The starting design was a nanobody against a glutathione peroxidase from a Bacteroidota bacterium, with all three CDR loops resting on a patch of strands, helices and loops. Every structure and binding effect described here was computed rather than measured.

Target sequence: MKILFIFLYLIFSINSLAQDPGEENSIYRFSVMDVQGNEFDFSCLEGEKILIVNTASKYMFTPQLNDLQELYERYKDRNFIIIAFPANDFFNREPKGNEKIAQRYYKKYKISFPIMSKISVKGDNIHPIYDFLTHKSKNGNIDAEVKWNFHKYLIDRNGYVFKSLNPGTKPFDPEIVEWIEEN

Starting nanobody, numbered sequentially rather than by an antibody scheme: QVKLEESGGGLVQAGGSLRLSCAASERLSSPVNVAWFRQAPGAEREFVAVILLFGGSTYYADSVKGRFTISRDNAKVTVYLQMNNLKREDTAVYFCAVGKRPRPSPRESRYDYWGQGTQVTVSS

In silico complex, binder last:
Amino acid sequence: MKILFIFLYLIFSINSLAQDPGEENSIYRFSVMDVQGNEFDFSCLEGEKILIVNTASKYMFTPQLNDLQELYERYKDRNFIIIAFPANDFFNREPKGNEKIAQRYYKKYKISFPIMSKISVKGDNIHPIYDFLTHKSKNGNIDAEVKWNFHKYLIDRNGYVFKSLNPGTKPFDPEIVEWIEEN
Amino acid sequence: QVKLEESGGGLVQAGGSLRLSCAASERLSSPVNVAWFRQAPGAEREFVAVILLFGGSTYYADSVKGRFTISRDNAKVTVYLQMNNLKREDTAVYFCAVGKRPRPSPRESRYDYWGQGTQVTVSS
Repeated sequence: MKILFIFLYLIFSINSLAQDPGEENSIYRFSVMDVQGNEFDFSCLEGEKILIVNTASKYMFTPQLNDLQELYERYKDRNFIIIAFPANDFFNREPKGNEKIAQRYYKKYKISFPIMSKISVKGDNIHPIYDFLTHKSKNGNIDAEVKWNFHKYLIDRNGYVFKSLNPGTKPFDPEIVEWIEEN
Repeated sequence: QVKLEESGGGLVQAGGSLRLSCAASERLSSPVNVAWFRQAPGAEREFVAVILLFGGSTYYADSVKGRFTISRDNAKVTVYLQMNNLKREDTAVYFCAVGKRPRPSPRESRYDYWGQGTQVTVSS
């Protein structure tokens, strides 16, 4: 006569909940072109706090570029990196091609953090990495469009988008510095 | 896995020059940095030079500054060490190393992939 087979049923219910959302929502899935035409692999930044910023290099922006460089120099040995995306989306402030951009940032301004290829950070031609940064459906945490030159995104040590900061937030704002210094 | 092969070592007279090459099995992606280390007989391996592939910044050990130049061939997966005005103390096995981190370092532990080494011998 029939006998009971109850205990096999409980094991299957647990496994359906264990998904690793980090892979889908992590910046580490991206590889982009740097300004010198080399592939830049974000998975190599595991364990770093990352400040992502869309930049422009016309003369009026020299003070903020200098402040970003100073911030990087102070904190680069504390698991912190800045990744800059030159962008021309806001009033043609970054019109030159990548060769001239590299010369200006690396040679003229002496920037020492990574500079990516010029991309679009908004609109129909938005680059996939900024589509990720700006949409909660992609990053799991925030919806925040790029508002102007020097909009900032903070990425935690596990590659998740933590916060968006408006263009007016200065590189040494306490909100940035205290975040870098947290363990 | 990236595989590295050094070449260009050999015997050279003091004051002479050699150019070492480090060929990678695939195109190196940023934020990779590429370093040369060397090990003299009976000594610990020591840092020589590093190039950051982003920005092209270079750093040198004090003992080789002004004599050695690290560079990259953008059309190939090759990094070079040009060694000029060689001295007897430059005699060593030279190793190429790749670090998949965004920072250069003189410390061996920061490099993930290593070549087999190439012998450089500087005679008087």

In CDR1, Arg27 and Ser30 hydrogen-bonded to target Asn38 and Asp34, respectively. Ser30 also paired with the backbone of target Glu39 and Asp41, while Pro31 lay against target Phe40 and Cys44. Phe54 of CDR2 covered target Phe113 and Pro114. In CDR3, Pro102 sat on target Leu45, Glu48 and Ile81, and Arg103 formed a salt bridge with that glutamate.

## Candidate 1: positions 101 and 102

Arg101→Lys/Pro102→Tyr made predicted binding stronger. Lys101 formed a salt bridge with target Glu46, where the arginine had lacked a steady partner. Tyr102 kept the proline's packing and added a hydrogen bond to target Tyr72 and a backbone bond with target Cys44. Unlike proline, tyrosine has a backbone NH to donate, which may explain the latter. Either change could have supplied the gain, and both entered the baseline, the best design so far.

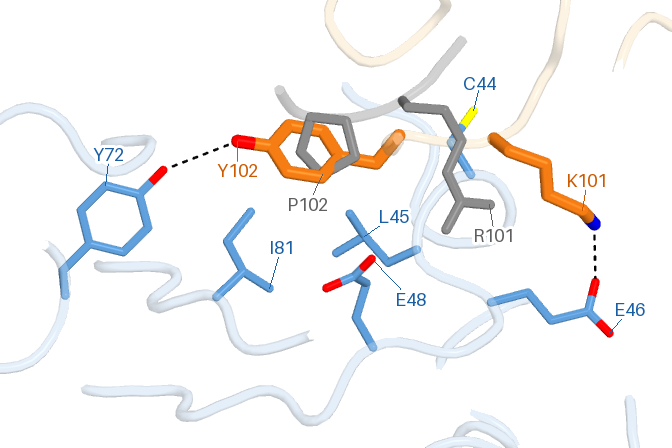
Arg101→Lys/Pro102→Tyr near target Cys44, Glu46 and Tyr72, with old side chains gray, new ones orange and target residues blue. These views use one predicted model apiece and draw its polar contacts as dashes; the discussion ignores those that don't recur across predictions.

## Candidate 2: all three loops

With Pro31→Gly/Gly55→Leu/Arg103→Lys, computed binding went up. Leu55 reached target Tyr106 and Ser112, Lys103 preserved the arginine's contacts, and Gly31 only grazed the surface that proline had covered. Binder Phe54 exchanged target Phe113 for Asp34, Phe40 and Tyr106, while the bonds to target Glu46 and Tyr72 lapsed. Broader CDR2 packing plausibly outweighed the losses, and all three changes were kept.

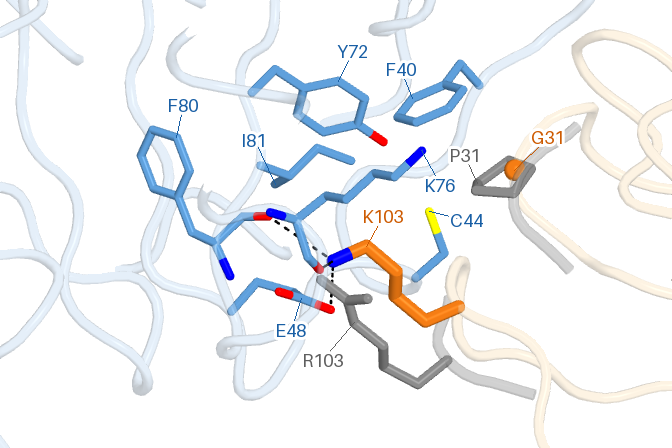
Pro31→Gly and Arg103→Lys with target Phe40, Cys44, Glu48 and Lys76.

## Candidate 3: positions 29 and 102

Ser29→Arg/Tyr102→Gly was far less likely to bind, by the model, and was discarded. No reliable pose emerged, so only the old contacts offered clues. Binder Ser29 had bonded to the backbone of target Glu39 and Asp41, and Tyr102 had covered target Phe40, Cys44, Leu45, Ile81 and Pro114. Glycine probably left that hydrophobic patch bare, although the bulky arginine may also have interfered.

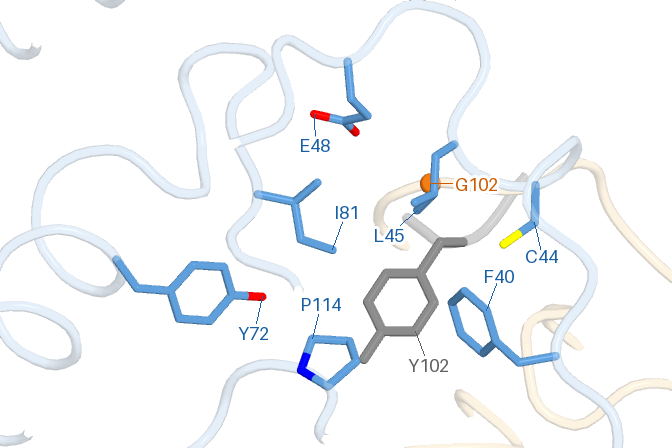
Tyr102→Gly laid onto the earlier pose, among target Phe40, Leu45, Ile81 and Pro114.

## Candidate 4: positions 55 and 102

The modelled interaction became much weaker with Leu55→Gly/Tyr102→Lys, and the baseline stood. The nanobody could not be placed with confidence. Glycine removed the side chain that had met target Tyr106, and lysine offered a charge to a largely nonpolar patch, so two packing sites may have suffered at once.

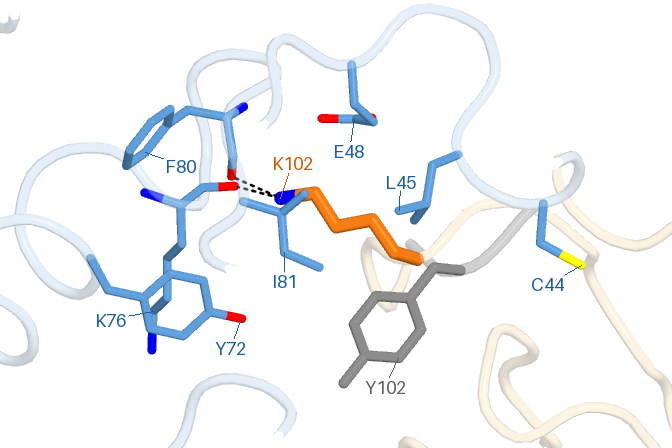
Tyr102→Lys beside target Leu45, Glu48, Tyr72 and Ile81.

## Candidate 5: positions 31, 55 and 103

Gly31→Asn/Leu55→Ala/Lys103→Thr sent computed binding sharply down and was dropped. Without a trustworthy pose, the cause remained uncertain. Threonine could not reproduce the salt bridge to target Glu48, alanine offered less surface than leucine, and asparagine added polarity at a position that had faced target Phe40.

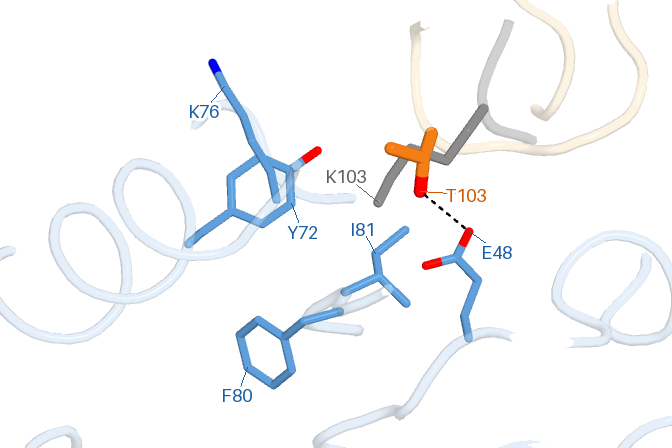
Lys103→Thr with target Glu48, Lys76 and Phe80.

## Candidate 6: position 99

The Gly99→Leu variant was predicted to bind more tightly and became the baseline. Neither residue made steady contact with the target, and binder Leu55 and Tyr102 lost packing against target Ser112 and Cys44, respectively. The contacts did not explain the gain, though replacing a flexible glycine may have steadied CDR3.

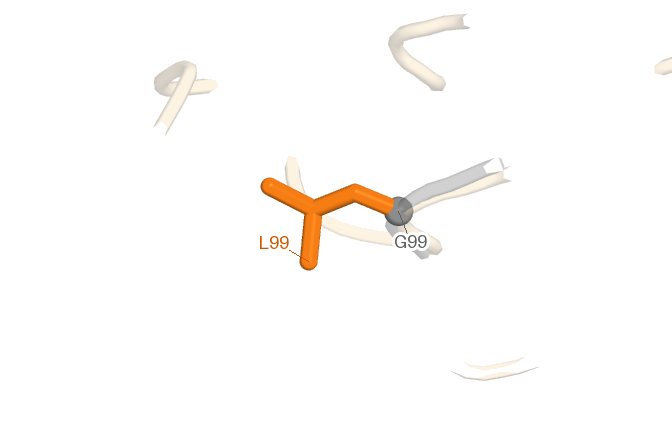
Gly99→Leu, with no target residue near enough to draw.

## Candidate 7: positions 32, 54 and 103

Predicted binding was weaker after Val32→Pro/Phe54→Tyr/Lys103→Arg, which was not kept. Tyr54 gained hydrogen bonds to target Tyr106 and the Ile115 backbone but lost target Met116, while Arg103 matched the lysine's contacts. Pro32, like valine, had no steady partner, yet nearby Ser29 lost its bond to target Asp41. Proline may have strained CDR1, or the new hydroxyl's bonds may not have repaid the cost of shedding water.

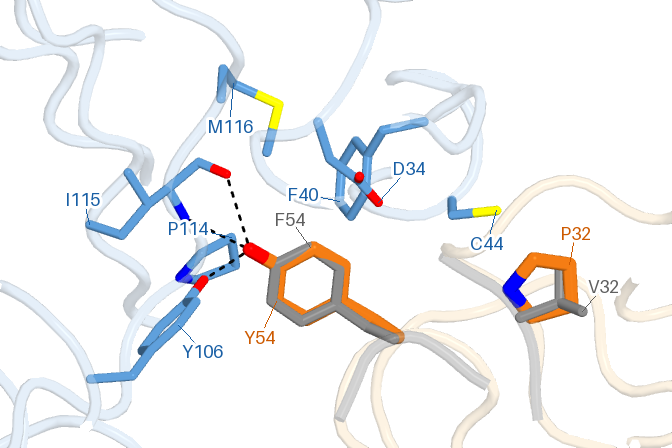
Val32→Pro/Phe54→Tyr with target Phe40, Tyr106, Ile115 and Met116.

## Candidate 8: position 108

Glu108→Pro left computed binding about the same and was not adopted. Neither side chain engaged the target steadily, consistent with a tolerant position. A new bond from the backbone of binder Phe54 to target Gln36 brought no evident benefit.

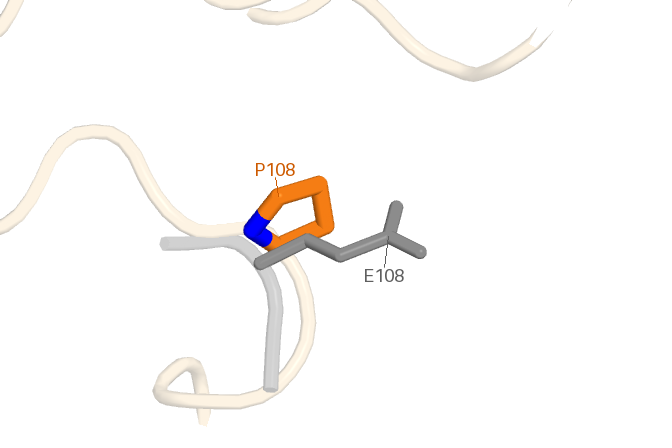
Glu108→Pro, too far from the target for any of its residues to be drawn.

## Candidate 9: positions 31 and 54

Gly31→Ala/Phe54→Ile strengthened the modelled interaction. The alanine methyl restored packing against target Phe40 and Cys44. Ile54 held on to target Asp34, Phe40 and Pro114 while giving up Tyr106 and Met116. A closer fit around Phe40 may have mattered more than reach, though neither change was tested alone. Both were carried forward.

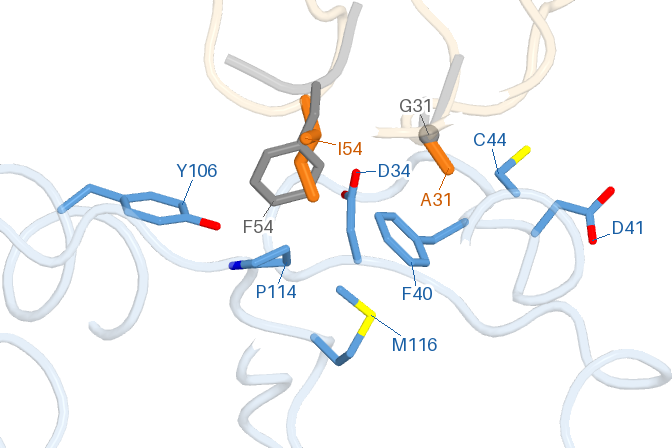
Gly31→Ala/Phe54→Ile against target Asp34, Phe40, Cys44 and Pro114.

## Candidate 10: position 103

On its own, Lys103→Arg made no appreciable difference to predicted binding, so lysine stayed. Arginine kept the salt bridge to target Glu48 and the bond to the backbone of target Lys76, adding another to that of Phe80. Either long cation apparently served, suggesting that the loss in candidate 7 came from its other changes.

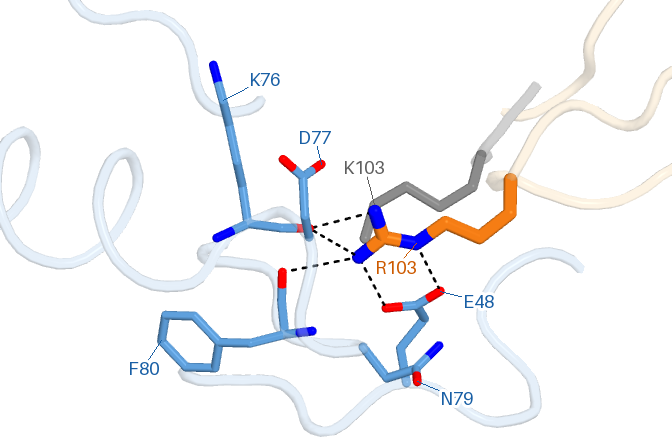
Lys103→Arg near target Glu48, Lys76 and Phe80.

## Candidate 11: positions 32, 101 and 103

Val32→Arg/Lys101→Asp/Lys103→Arg was predicted to bind far more weakly and was set aside. Its placement was unresolved. In the baseline, Lys101 had again been bonding to target Glu46, through both its carboxylate and its backbone, and aspartate would be expected to repel that residue. Arg32 might also have crowded target Cys44, which valine had only brushed.

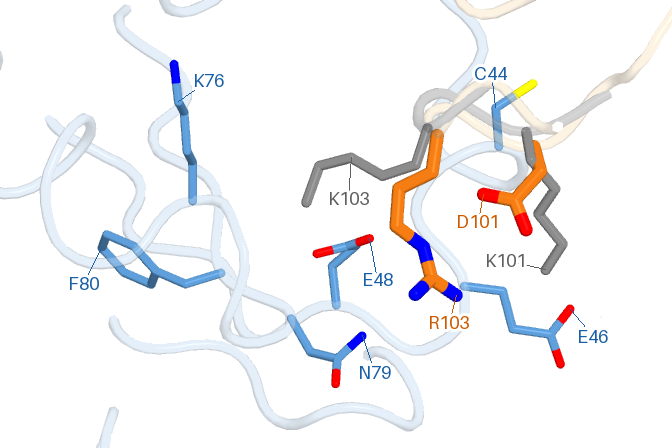
Lys101→Asp/Lys103→Arg laid onto the earlier pose, near target Glu46 and Glu48.

## Candidate 12: positions 27 and 102

Computed binding fell steeply with Arg27→Tyr/Tyr102→Asn, leaving the baseline in place. The nanobody adopted a different pose. Tyr27 lacked the arginine's bond to target Asn38 and merely skimmed Gln36. Asn102 left target Leu45, Ile81 and Pro114 and bonded to the backbone of Glu39 and Asp41. As in candidates 3 and 4, losing the ring was a likely contributor, though never isolated.

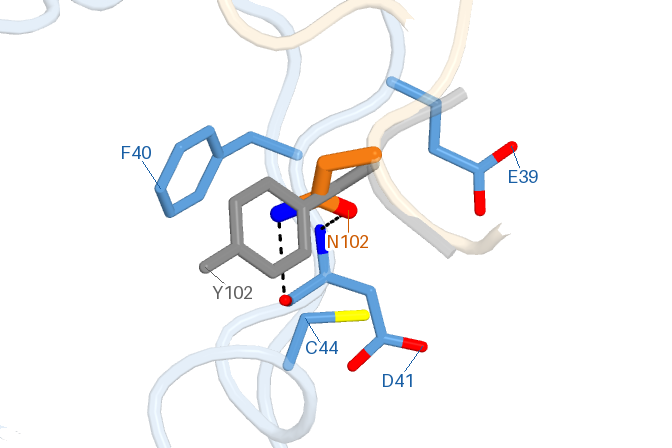
Tyr102→Asn with the old binder laid onto the new pose, beside target Glu39, Phe40, Asp41 and Cys44.

## Candidate 13: position 54

Ile54→Thr made the nanobody less likely to bind, by the model. Threonine still touched target Phe40 but no longer reached Asp34 or Pro114. This single change suggested that a small polar side chain underfilled the site, and isoleucine was retained.

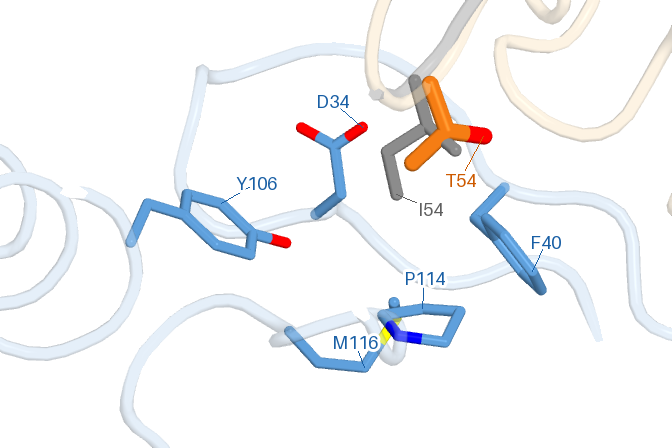
Ile54→Thr with target Asp34, Phe40 and Pro114.

## Candidate 14: positions 55 and 101

Leu55→Asn/Lys101→Ser weakened the modelled interaction and was not kept. Asn55 lost target Tyr106 and scarcely met Ser112. Ser101 gave up both bonds to target Glu46, and the salt bridge from binder Lys103 to target Glu48 also disappeared. Lost packing and lost charge pairing could both have contributed.

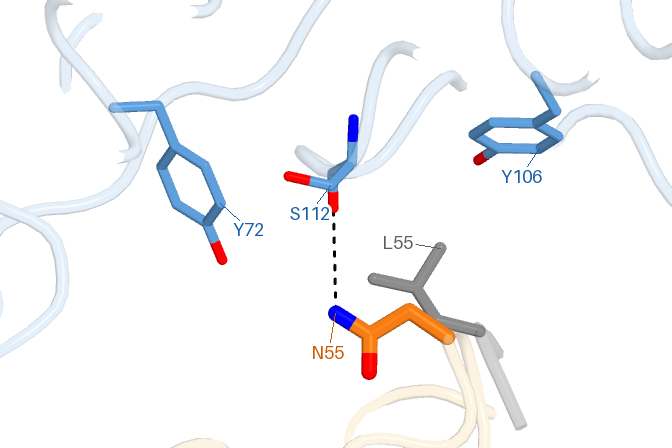
Leu55→Asn with target Tyr106 and Ser112.

## Candidate 15: position 55

Predicted binding held about level with Leu55→Phe, and leucine remained. The ring kept target Tyr106 and added Ser112, Phe113 and Pro114, while binder Ile54 lost target Asp34. The site seemed to accept a larger hydrophobic group without rewarding it.

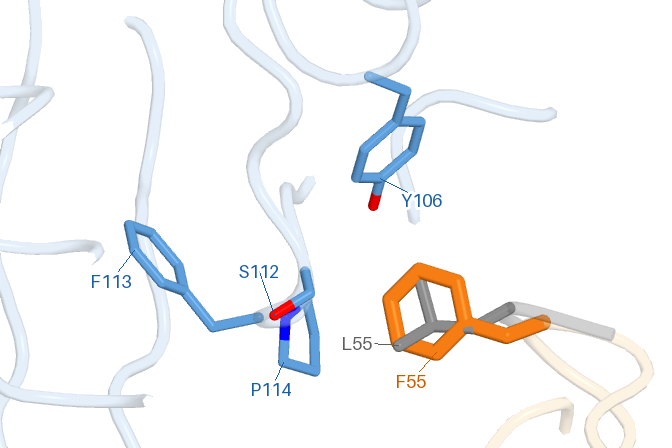
Leu55→Phe against target Tyr106, Ser112, Phe113 and Pro114.

## The resulting design

Candidate 9 was the best overall, with far stronger predicted binding than the start. Its net changes were Pro31→Ala/Phe54→Ile/Gly55→Leu/Gly99→Leu/Arg101→Lys/Pro102→Tyr/Arg103→Lys. Its confidently modelled interface involved all three loops, plus the binder's framework Lys76 against target Asn38.

Final sequence: QVKLEESGGGLVQAGGSLRLSCAASERLSSAVNVAWFRQAPGAEREFVAVILLILGSTYYADSVKGRFTISRDNAKVTVYLQMNNLKREDTAVYFCAVLKKYKPSPRESRYDYWGQGTQVTVSS

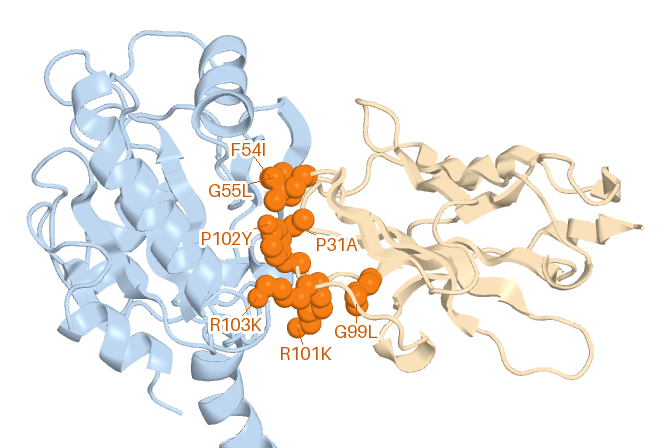
The final complex, with the target pale blue, the binder pale orange and side chains that differ from the start as orange spheres.

The predictions favored hydrophobic packing around target Phe40, flanked by polar contacts. On the binder, this meant tyrosine at 102 over target Leu45 and Ile81, a small alanine at 31, isoleucine at 54, and leucine or phenylalanine at 55 against target Tyr106. Target Glu46 and Glu48 were best met by lysine at 101 and lysine or arginine at 103. Binder Arg27, Ser29 and Ser30 supplied hydrogen bonds along the target's strands, and leucine was preferred to glycine at 99 without any steady contact. The predictions disfavored threonine at 54 and, on the evidence of combined changes only, small or polar residues at 55, loss of positive charge at 101 or 103, and removal of the ring at 102.